The target was a bacterial SET domain-containing protein. Its site combined strands, loops and helical segments, with aromatic side chains lying beside polar groups. The binder was a nanobody, numbered here sequentially rather than by an antibody scheme. All structures and changes in binding are computed predictions, not observations.

Target sequence: MAGNDGFSPGGYLLACCKYRTKEEILELFRSLGVKYISRSRVDWEPLFSIPLDRTPYYLANKEGFERLAAVYGNHIRNAAMAPVYIKKVNDTIGLGVFAAAPIDAGEFIGEYAGVVQVAGKHTVTYTSENGYESDYSWYYLDSPQGAPPLEINGRLEGNEMRFVNHGTAPNLNVEHTIVDGQWVLFFTAARQIAKDEQLLISYGEEYWDGGYRTMAEQTDPAAVCHGKG

Starting nanobody: DVQLVESGGGLVQAGGSLRLSCAASGFTFSDYNMIWGRQAPGKGREWVSGISKDGSGSTYASSVKGRFTISRDNAKNTLYLQMNNLKPEDTALYYCARLGSTRFGKLYWGQGTQVTVSS

A model of the two together, with the target as the first chain:
């Protein structure tokens, strides 16, 4: 990969199409104006007073959520991250997350870190002239009694998982459970993943049936990487 | 087969009112939080208002707060947006969307209904 040390305002990028080290990833976040956070943070104070593990939704699925917390809870608390790197996929999709080493089925990949907030607070309102826009929101399944709809939003603050793309042949599971009183959203390997394979999730069948109008609504506007090797 | 069908748009003079409806079918409407969004020509899709599945919580974009009221009737599987004191900048294609109910999910959008506000 040829080095390119060029910069532009709002589009700052190191001169590479791959970001492998934590330092490189942190520089990528800085260039995009996104704050790196290793764990989701709550930015809606009333949520701290709501016992999320006592809702009808949680209780109906309690054994499953407790099992996930028992298996993955310490990975989440420690902000674990599988061996991954970030690379440009193409000009339309932008960046993606790739395996830096083989990953076994069932392994913890990473938490989708973002700001837990009232839905829509920082939802994307930007569209390029060709209609692309990004959506870094994962919406809560249930609003506790009296709460407005909530989301985990990775647009302005997040981690590597904000770059995971959607695909028709996903190799990650999207999981959620309560850890330390708050919902966490995280990914696990659905099968063995080879080195250099792109990590892909599915947003569900409704995404392809018409509720999501373009692929671009689910992709990050890409930082342009010059001097590709 | 999930369907969201918006209606109630049209041409209205500034200062006027419209009430949008979103008819839902193909899923258990009362299990889902719902939102209204809009897209003006040359702009991105903008979040307008959201409502919890039992109707007990709602929120609004600052640009519409105090003028728009979101509501739902779970017995009729219908979401509403009452739009008052309409302004030309409210001109847009308005969409409803379903949020997830059984796991974290992404939005499922309807087809939209056009609102045009003339001065």
């Amino acid at each position: 990969m040829a080095g390119n040390d060029g910069f532009s305002p709002g589009g700052y990028l190191l001169a590479c199409c791959k970001y492998r080290t934590k330092e490189e990833i942190l520089e990528l976040f800085r260039s995009l104006g996104v704050k790196y956070i290793s764990r989701s943070r709550v930015d809606w104070e009333p949520l701290f007073s709501i016992p999320l593990d006592r809702t009808p939704y949680y209780l109906a699925n309690k054994e499953g959520f407790e099992r996930l917390a028992a298996v993955y809870g310490n990975h989440i608390r420690n902000a674990a991250m599988a061996p991954v790197y970030i690379k440009k996929v193409n000009d339309t999709i932008g960046l993606g997350v790739f395996a830096a080493a083989p990953i076994d089925a069932g392994e913890f990949i990473g938490e989708y870190a973002g700001v837990v907030q009232v839905a829509g607070k920082h939802t994307v309102t930007y569209t390029s002239e060709n209609g692309y826009e990004s959506d870094y929101s994962w919406y809560y399944l249930d609003s506790p009694q009296g709460a407005p709809p909530l989301e985990i939003n990775g647009r302005l603050e997040g981690n590597e998982m904000r770059f995971v793309n959607h695909g028709t042949a996903p190799n990650l599971n999207v999981e959620h459970t309560i850890v330390d009183g708050q919902w966490v959203l995280f990914f696990t390997a659905a099968r063995q993943i080879a080195k250099d394979e792109q990590l892909l999730i599915s947003y569900g069948e409704e995404y392809w049936d018409g509720g999501y109008r373009t692929m671009a609504e689910q992709t990050d506007p890409a930082a342009v990487c010059h001097g590709k090797g | 087969d999930v369907q969201l069908v918006e209606s109630g748009g049209g041409l209205v003079q500034a200062g006027g009112s419209l009430r949008l409806s979103c008819a839902a079918s193909g899923f258990t409407f009362s299990d889902y939080n719902m939102i209204w969004g809009r897209q003006a020509p040359g702009k991105g899709r903008e979040w307008v208002s959201g409502i919890s599945k039992d109707g007990s919580g709602s929120t609004y974009a600052s640009s519409v707060k105090g003028r728009f009221t979101i509501s739902r009737d779970n017995a009729k599987n219908t979401l509403y947006l009452q739009m008052n004191n309409l302004k030309p900048e409210d001109t847009a294609l308005y969409y409803c969307a379903r949020l997830g109910s059984t796991r974290f999910g992404k939005l499922y959008w309807g087809q939209g209904t056009q609102v045009t506000v003339s001065s």

At the start, the binder's CDR3 loop lay against target Trp138, Tyr139 and their neighbours, while CDR1 and CDR2 met the loop around target Pro149. Each variant was compared with the parent sequence, meaning the best design up to that point.

The CDR2 substitution p.Ile51Trp was far inferior by the score. Binder Ile51 had only grazed target Pro149, and the variant could not be placed reliably on the target. So light a contact does not explain the loss, although the bulky ring may have disturbed the nanobody's own packing.

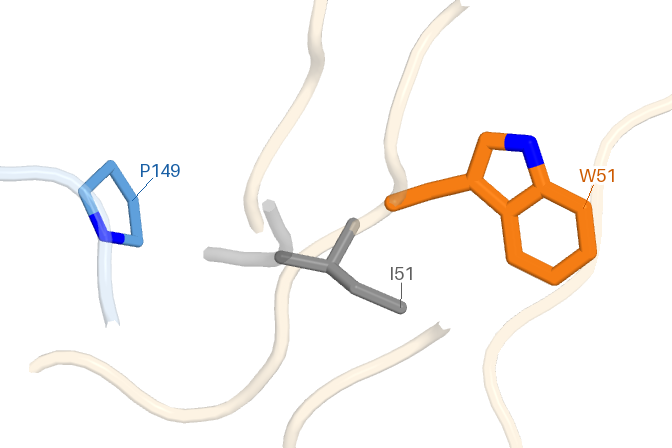
The p.Ile51Trp substitution beside target Pro149, with the old side chain gray, the new one orange and the target blue. In every panel, a dashed line is a polar contact in that particular model; only those that persist from model to model count as bonds in the text.

In CDR3, p.Leu99Gly was expected to hurt. Binder Leu99 had rested against target Tyr139 and Pro149, and no dependable binding arrangement emerged with glycine. Removing the side chain probably cost hydrophobic contact and loosened the loop.

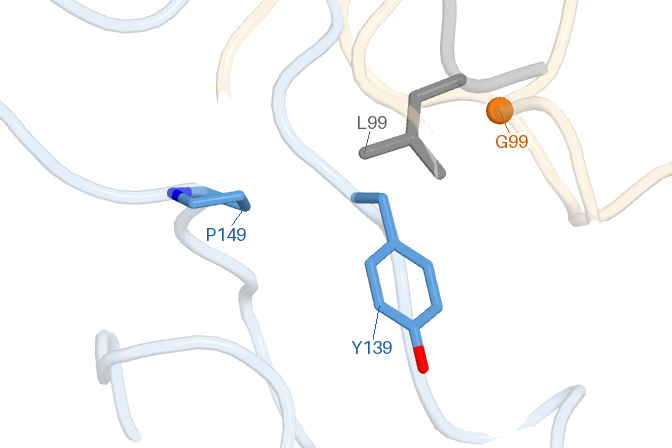
The p.Leu99Gly substitution with target Tyr139 and Pro149.

The variant p.Gly57Gln + p.Phe104Trp was less likely to bind, by the model. Binder Gly57 had skimmed the target loop from Gly146 to Pro149, while binder Phe104 had nestled among target Trp138, Tyr140, Ile152, His176, Trp183 and Leu185. The variant's placement was uncertain, and either enlargement could have caused crowding.

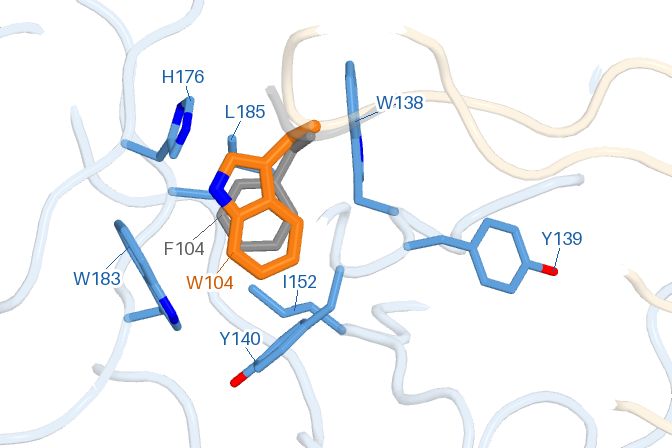
The p.Phe104Trp substitution among target Trp138, Tyr140, His176 and Trp183.

With p.Thr102His, the score was essentially unchanged, and the parent sequence stayed. The backbone of binder Thr102 in CDR3 had hydrogen-bonded to target Tyr57, whereas histidine merely brushed target Tyr139 and Leu141. The original bond apparently mattered little.

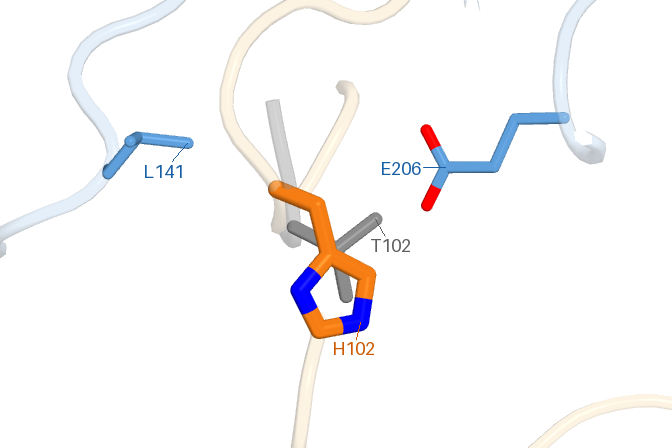
The p.Thr102His substitution near target Leu141 and Glu206, with the old binder laid onto the new pose.

The CDR3 substitution p.Arg103Trp was far superior by the score and was carried forward. Binder Arg103 had made only glancing contacts. Tryptophan settled against target Trp138, Leu141, Val174, His176 and Leu185, and its backbone hydrogen-bonded to that of target Tyr139. A broad aromatic ring plausibly suited this largely hydrophobic patch better than a flexible, charged chain. The nanobody also shifted, bringing its Tyr32 against target Glu206, which lost its salt bridge to binder Arg98. One substitution had thus changed the surroundings of other residues too.

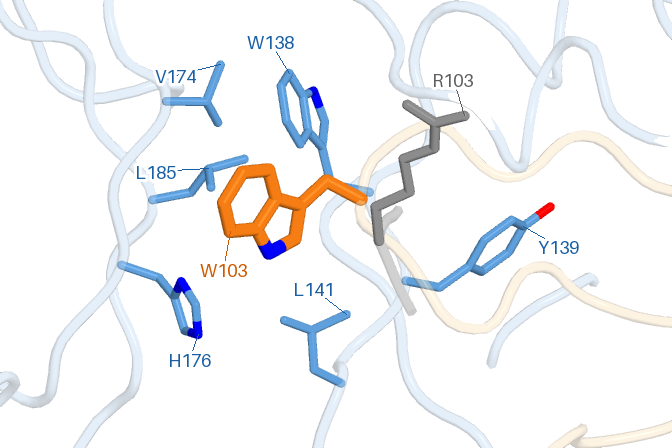
The p.Arg103Trp substitution among target Trp138, Leu141, His176 and Leu185, with the old binder laid onto the new pose.

Against this new parent sequence, p.Gly50Thr + p.Leu99Trp was expected to hurt greatly. Binder Gly50 in CDR2 had just reached target Pro149, and binder Leu99 had leaned on that proline and target Tyr139. No reliable complex was predicted. Added bulk near the same proline may have been hard to accommodate, but neither substitution could be blamed alone.

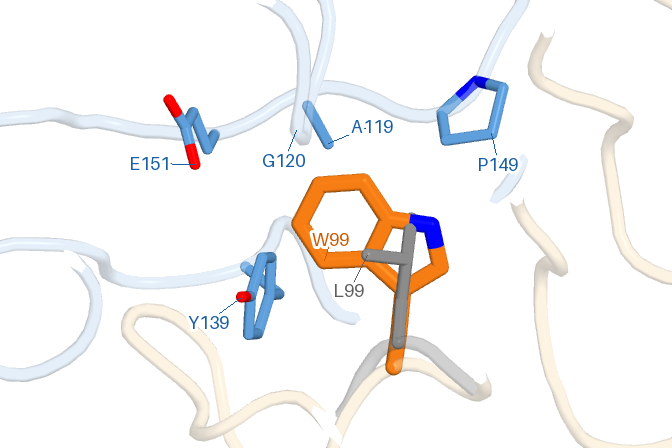
The p.Leu99Trp substitution near target Tyr139, Pro149 and Glu151, with the variant laid onto the earlier design's pose.

By the model, p.Leu107Ile made binding much less likely. Binder Leu107 in CDR3 had lain against target Thr123, and the isoleucine variant had no trustworthy placement. Isoleucine branches closer to the backbone, which might have strained the loop, but the contacts do not account for so large an effect.

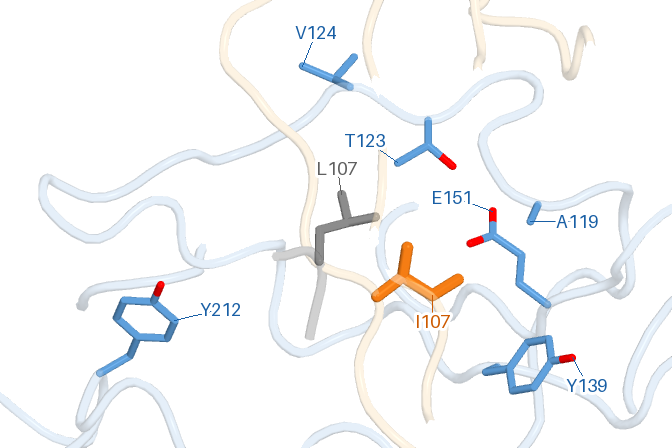
The p.Leu107Ile substitution near target Thr123, Val124 and Tyr139.

The pair p.Lys53Thr + p.Leu107Tyr was markedly inferior by the score. In CDR2, binder Lys53 had hydrogen-bonded to the backbone of target Leu141 and touched target Ser143, whereas threonine held no lasting contact. Binder Tyr107 met target Gly120 and both touched and hydrogen-bonded to target Thr123 and Tyr139. Elsewhere, binder Arg98 regained its salt bridge, but binder Trp47 left target Gly120 and binder Trp103 lost its backbone bond to target Tyr139. The new contacts apparently did not repay the losses, though the effects of the two substitutions could not be separated.

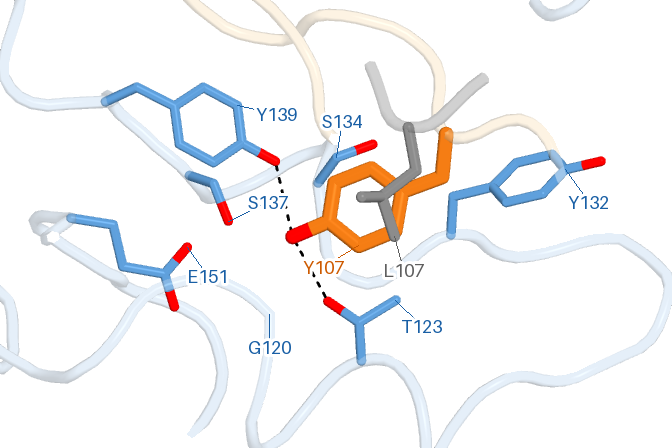
The p.Leu107Tyr substitution with target Gly120, Thr123 and Tyr139.

Within CDR2, p.Ser52Phe + p.Gly57His was expected to hurt severely. Both small binder residues had lightly touched the target loop around Ala147 and Pro149, and the variant could not be positioned with confidence. This close approach may have left too little room for one or both rings.

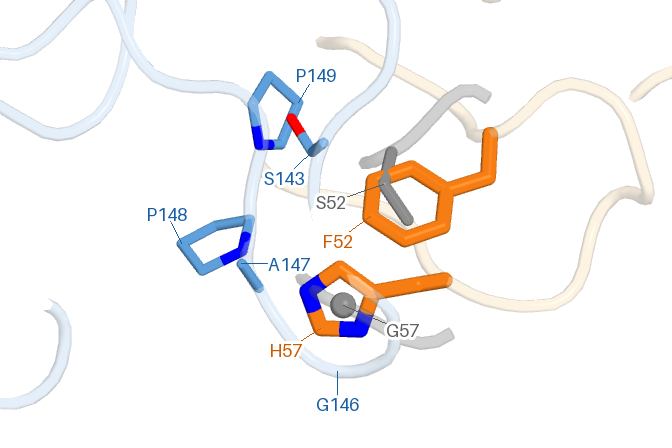
The p.Ser52Phe + p.Gly57His substitutions beside target Ser143 and Gly146 through Pro149.

The CDR3 substitution p.Phe104Lys was expected to help and joined the parent sequence. Since the nanobody's shift, binder Phe104 had lain against target Trp138, Ile201 and Tyr203. Lysine ran alongside target Trp138, Tyr203 and Tyr207 and hydrogen-bonded to the backbone of target Asp135 and Ser137. Its hydrocarbon stem can rest on aromatic rings while its charged tip donates hydrogen bonds to carbonyl oxygens. Phenylalanine offers no such tip, which probably explained the gain.

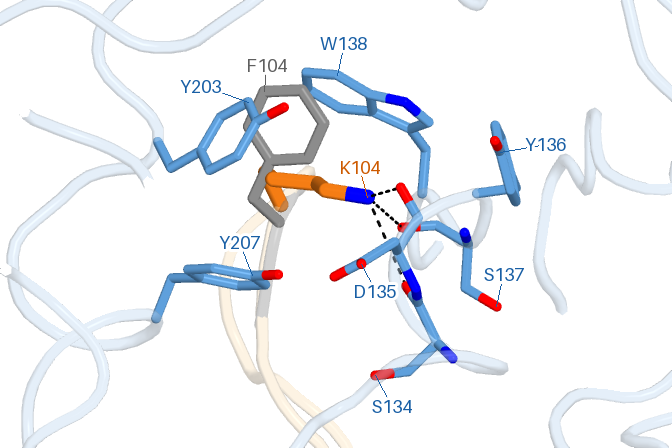
The p.Phe104Lys substitution with target Asp135, Ser137, Trp138, Tyr203 and Tyr207.

The variant p.Leu99Val + p.Lys106Arg was more likely to bind, by the model, and both CDR3 substitutions were kept. Binder Val99 retained leucine's contact with target Tyr139 but not with target Pro149. Binder Arg106 lay against target Tyr207, as lysine had, and also reached target Tyr212 and hydrogen-bonded to the backbone of target Asp209. Nearby, binder Leu107 gained contact with target Tyr139 and a hydrogen bond from its backbone to target Ser134, while binder Trp109 bonded to target Glu133. Arginine's flat, polar end may have suited the tyrosines, but neither substitution was tested alone.

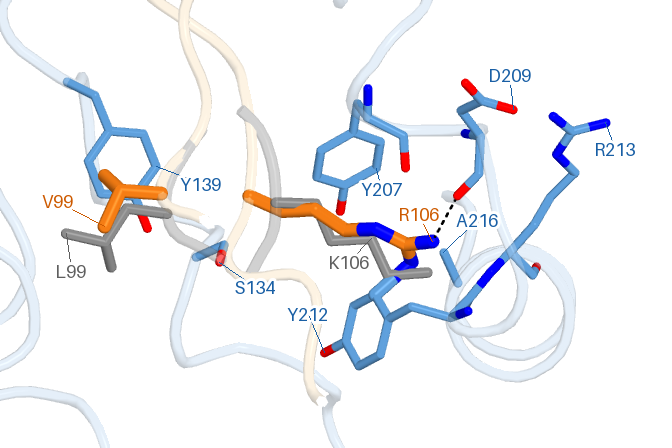
The p.Leu99Val + p.Lys106Arg substitutions with target Tyr139, Tyr207, Asp209 and Tyr212.

In CDR2, p.Thr59Asn was expected neither to help nor to hurt, and it was not retained. Binder Thr59 had touched target Pro148. Asparagine kept that contact, reached target Val118 and hydrogen-bonded to target Lys121, while binder Arg106 gained a salt bridge with target Asp209. Polar groups give up bonds to water when they pair, which may be why these additions brought no clear benefit.

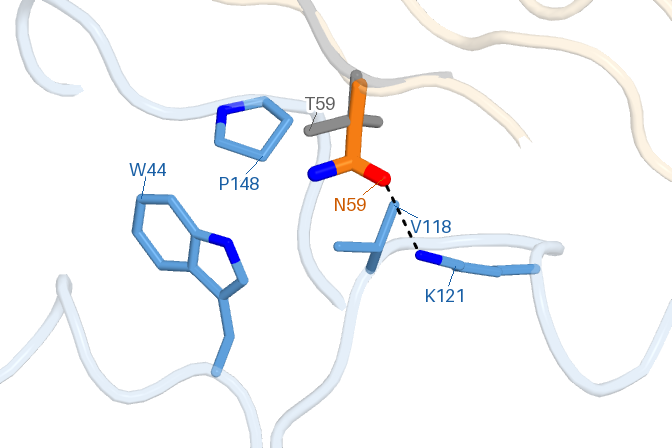
The p.Thr59Asn substitution with target Val118, Lys121 and Pro148.

The substitution p.Trp103Arg was inferior by the score. In the parent sequence, binder Trp103 contacted target Trp138 through Leu141, Ile152, His176 and Leu185, and hydrogen-bonded to that histidine. Arginine kept the backbone bond to target Tyr139 and bonded to the backbone of target Val174, but its packing was limited to target Trp138, Leu141 and Val174. Binder Lys104 also lost bonds to target Ser134 and Ser137. New bonds from binder Thr102 to target Glu206 did not compensate, suggesting that the tryptophan both filled the patch and positioned its neighbours.

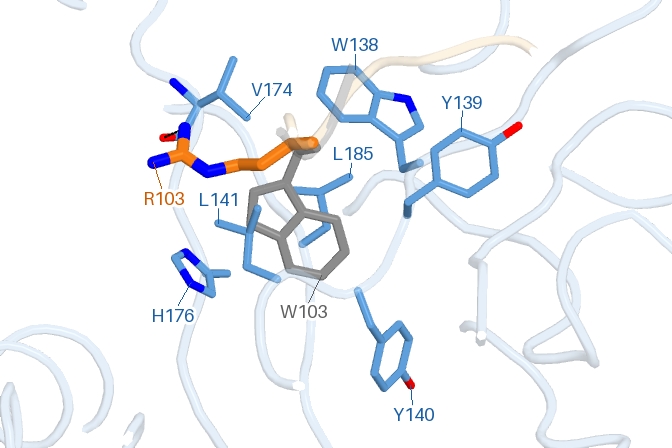
The p.Trp103Arg substitution among target Trp138, Leu141, Val174 and His176.

At the same position, p.Trp103Pro left the nanobody far less likely to bind, by the model. Proline preserved the backbone bond to target Tyr139 but rested only on target Trp138 and Leu141. Binder Lys104 and Leu107 lost hydrogen bonds, although binder Ser56 and Thr102 gained some. Proline's small ring probably left the patch underfilled, and its rigidity may have distorted CDR3.

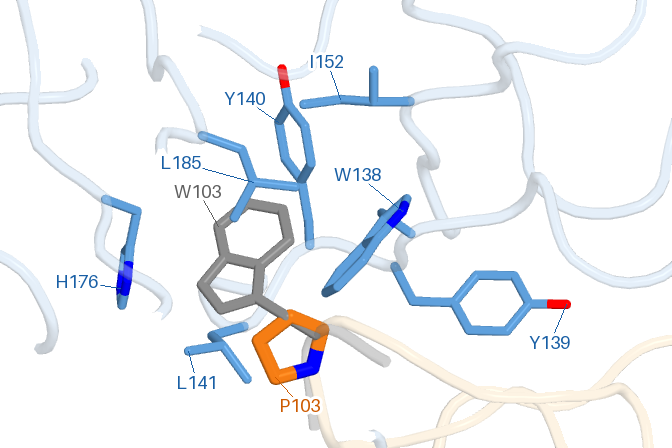
The p.Trp103Pro substitution among target Trp138, Tyr139, Leu141 and His176.

The variant p.Thr102Ser was about level with the parent sequence by the score and was not adopted. Binder Thr102 had only skirted target Tyr139, Leu141, Gly204 and Glu206, while serine hydrogen-bonded through its backbone to that glutamate. As with histidine earlier, the side chain here seemed to matter little.

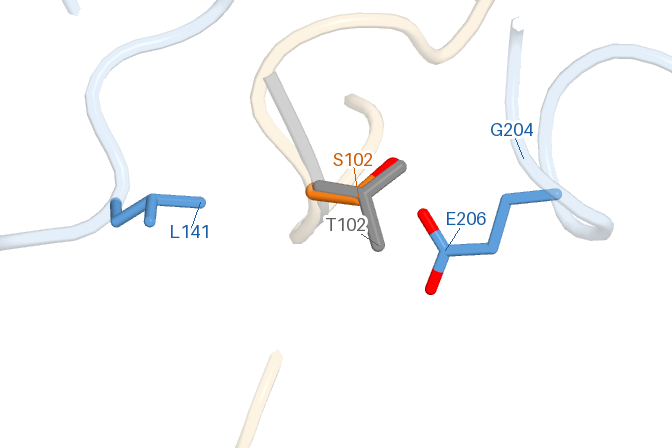
The p.Thr102Ser substitution with target Leu141, Gly204 and Glu206.

The best design overall carried p.Leu99Val + p.Arg103Trp + p.Phe104Lys + p.Lys106Arg. It was far superior to the start by the score, and its interface was predicted with confidence.

Final nanobody: DVQLVESGGGLVQAGGSLRLSCAASGFTFSDYNMIWGRQAPGKGREWVSGISKDGSGSTYASSVKGRFTISRDNAKNTLYLQMNNLKPEDTALYYCARVGSTWKGRLYWGQGTQVTVSS

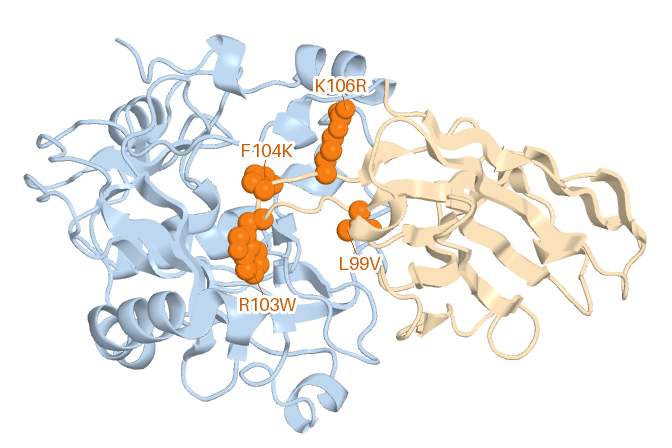
The whole final complex, with the target pale blue, the binder pale orange and the side chains that differ from the start as orange spheres.

Taken together, the predictions favored an interface carried by CDR3. They preferred tryptophan at binder position 103, covering the patch around target Trp138, Leu141, His176 and Leu185 while pairing with the backbone of target Tyr139. Beside it, they preferred lysine at binder position 104, able to pass aromatic rings and reach the target backbone. Valine at binder position 99 and arginine at 106 were favored as a pair, and leucine remained the best residue tried at 107. Binder positions 59 and 102 tolerated the alternatives tested.

The predictions disfavored glycine at binder position 99, arginine or especially proline at 103, and isoleucine at 107. They also went against variants that enlarged binder residues 50, 51, 52 or 57 near target Pro149, although only position 51 was changed alone. Extra hydrogen bonds were not enough in themselves, and the favored design combined an unenlarged CDR2 with aromatic packing and backbone bonding in CDR3.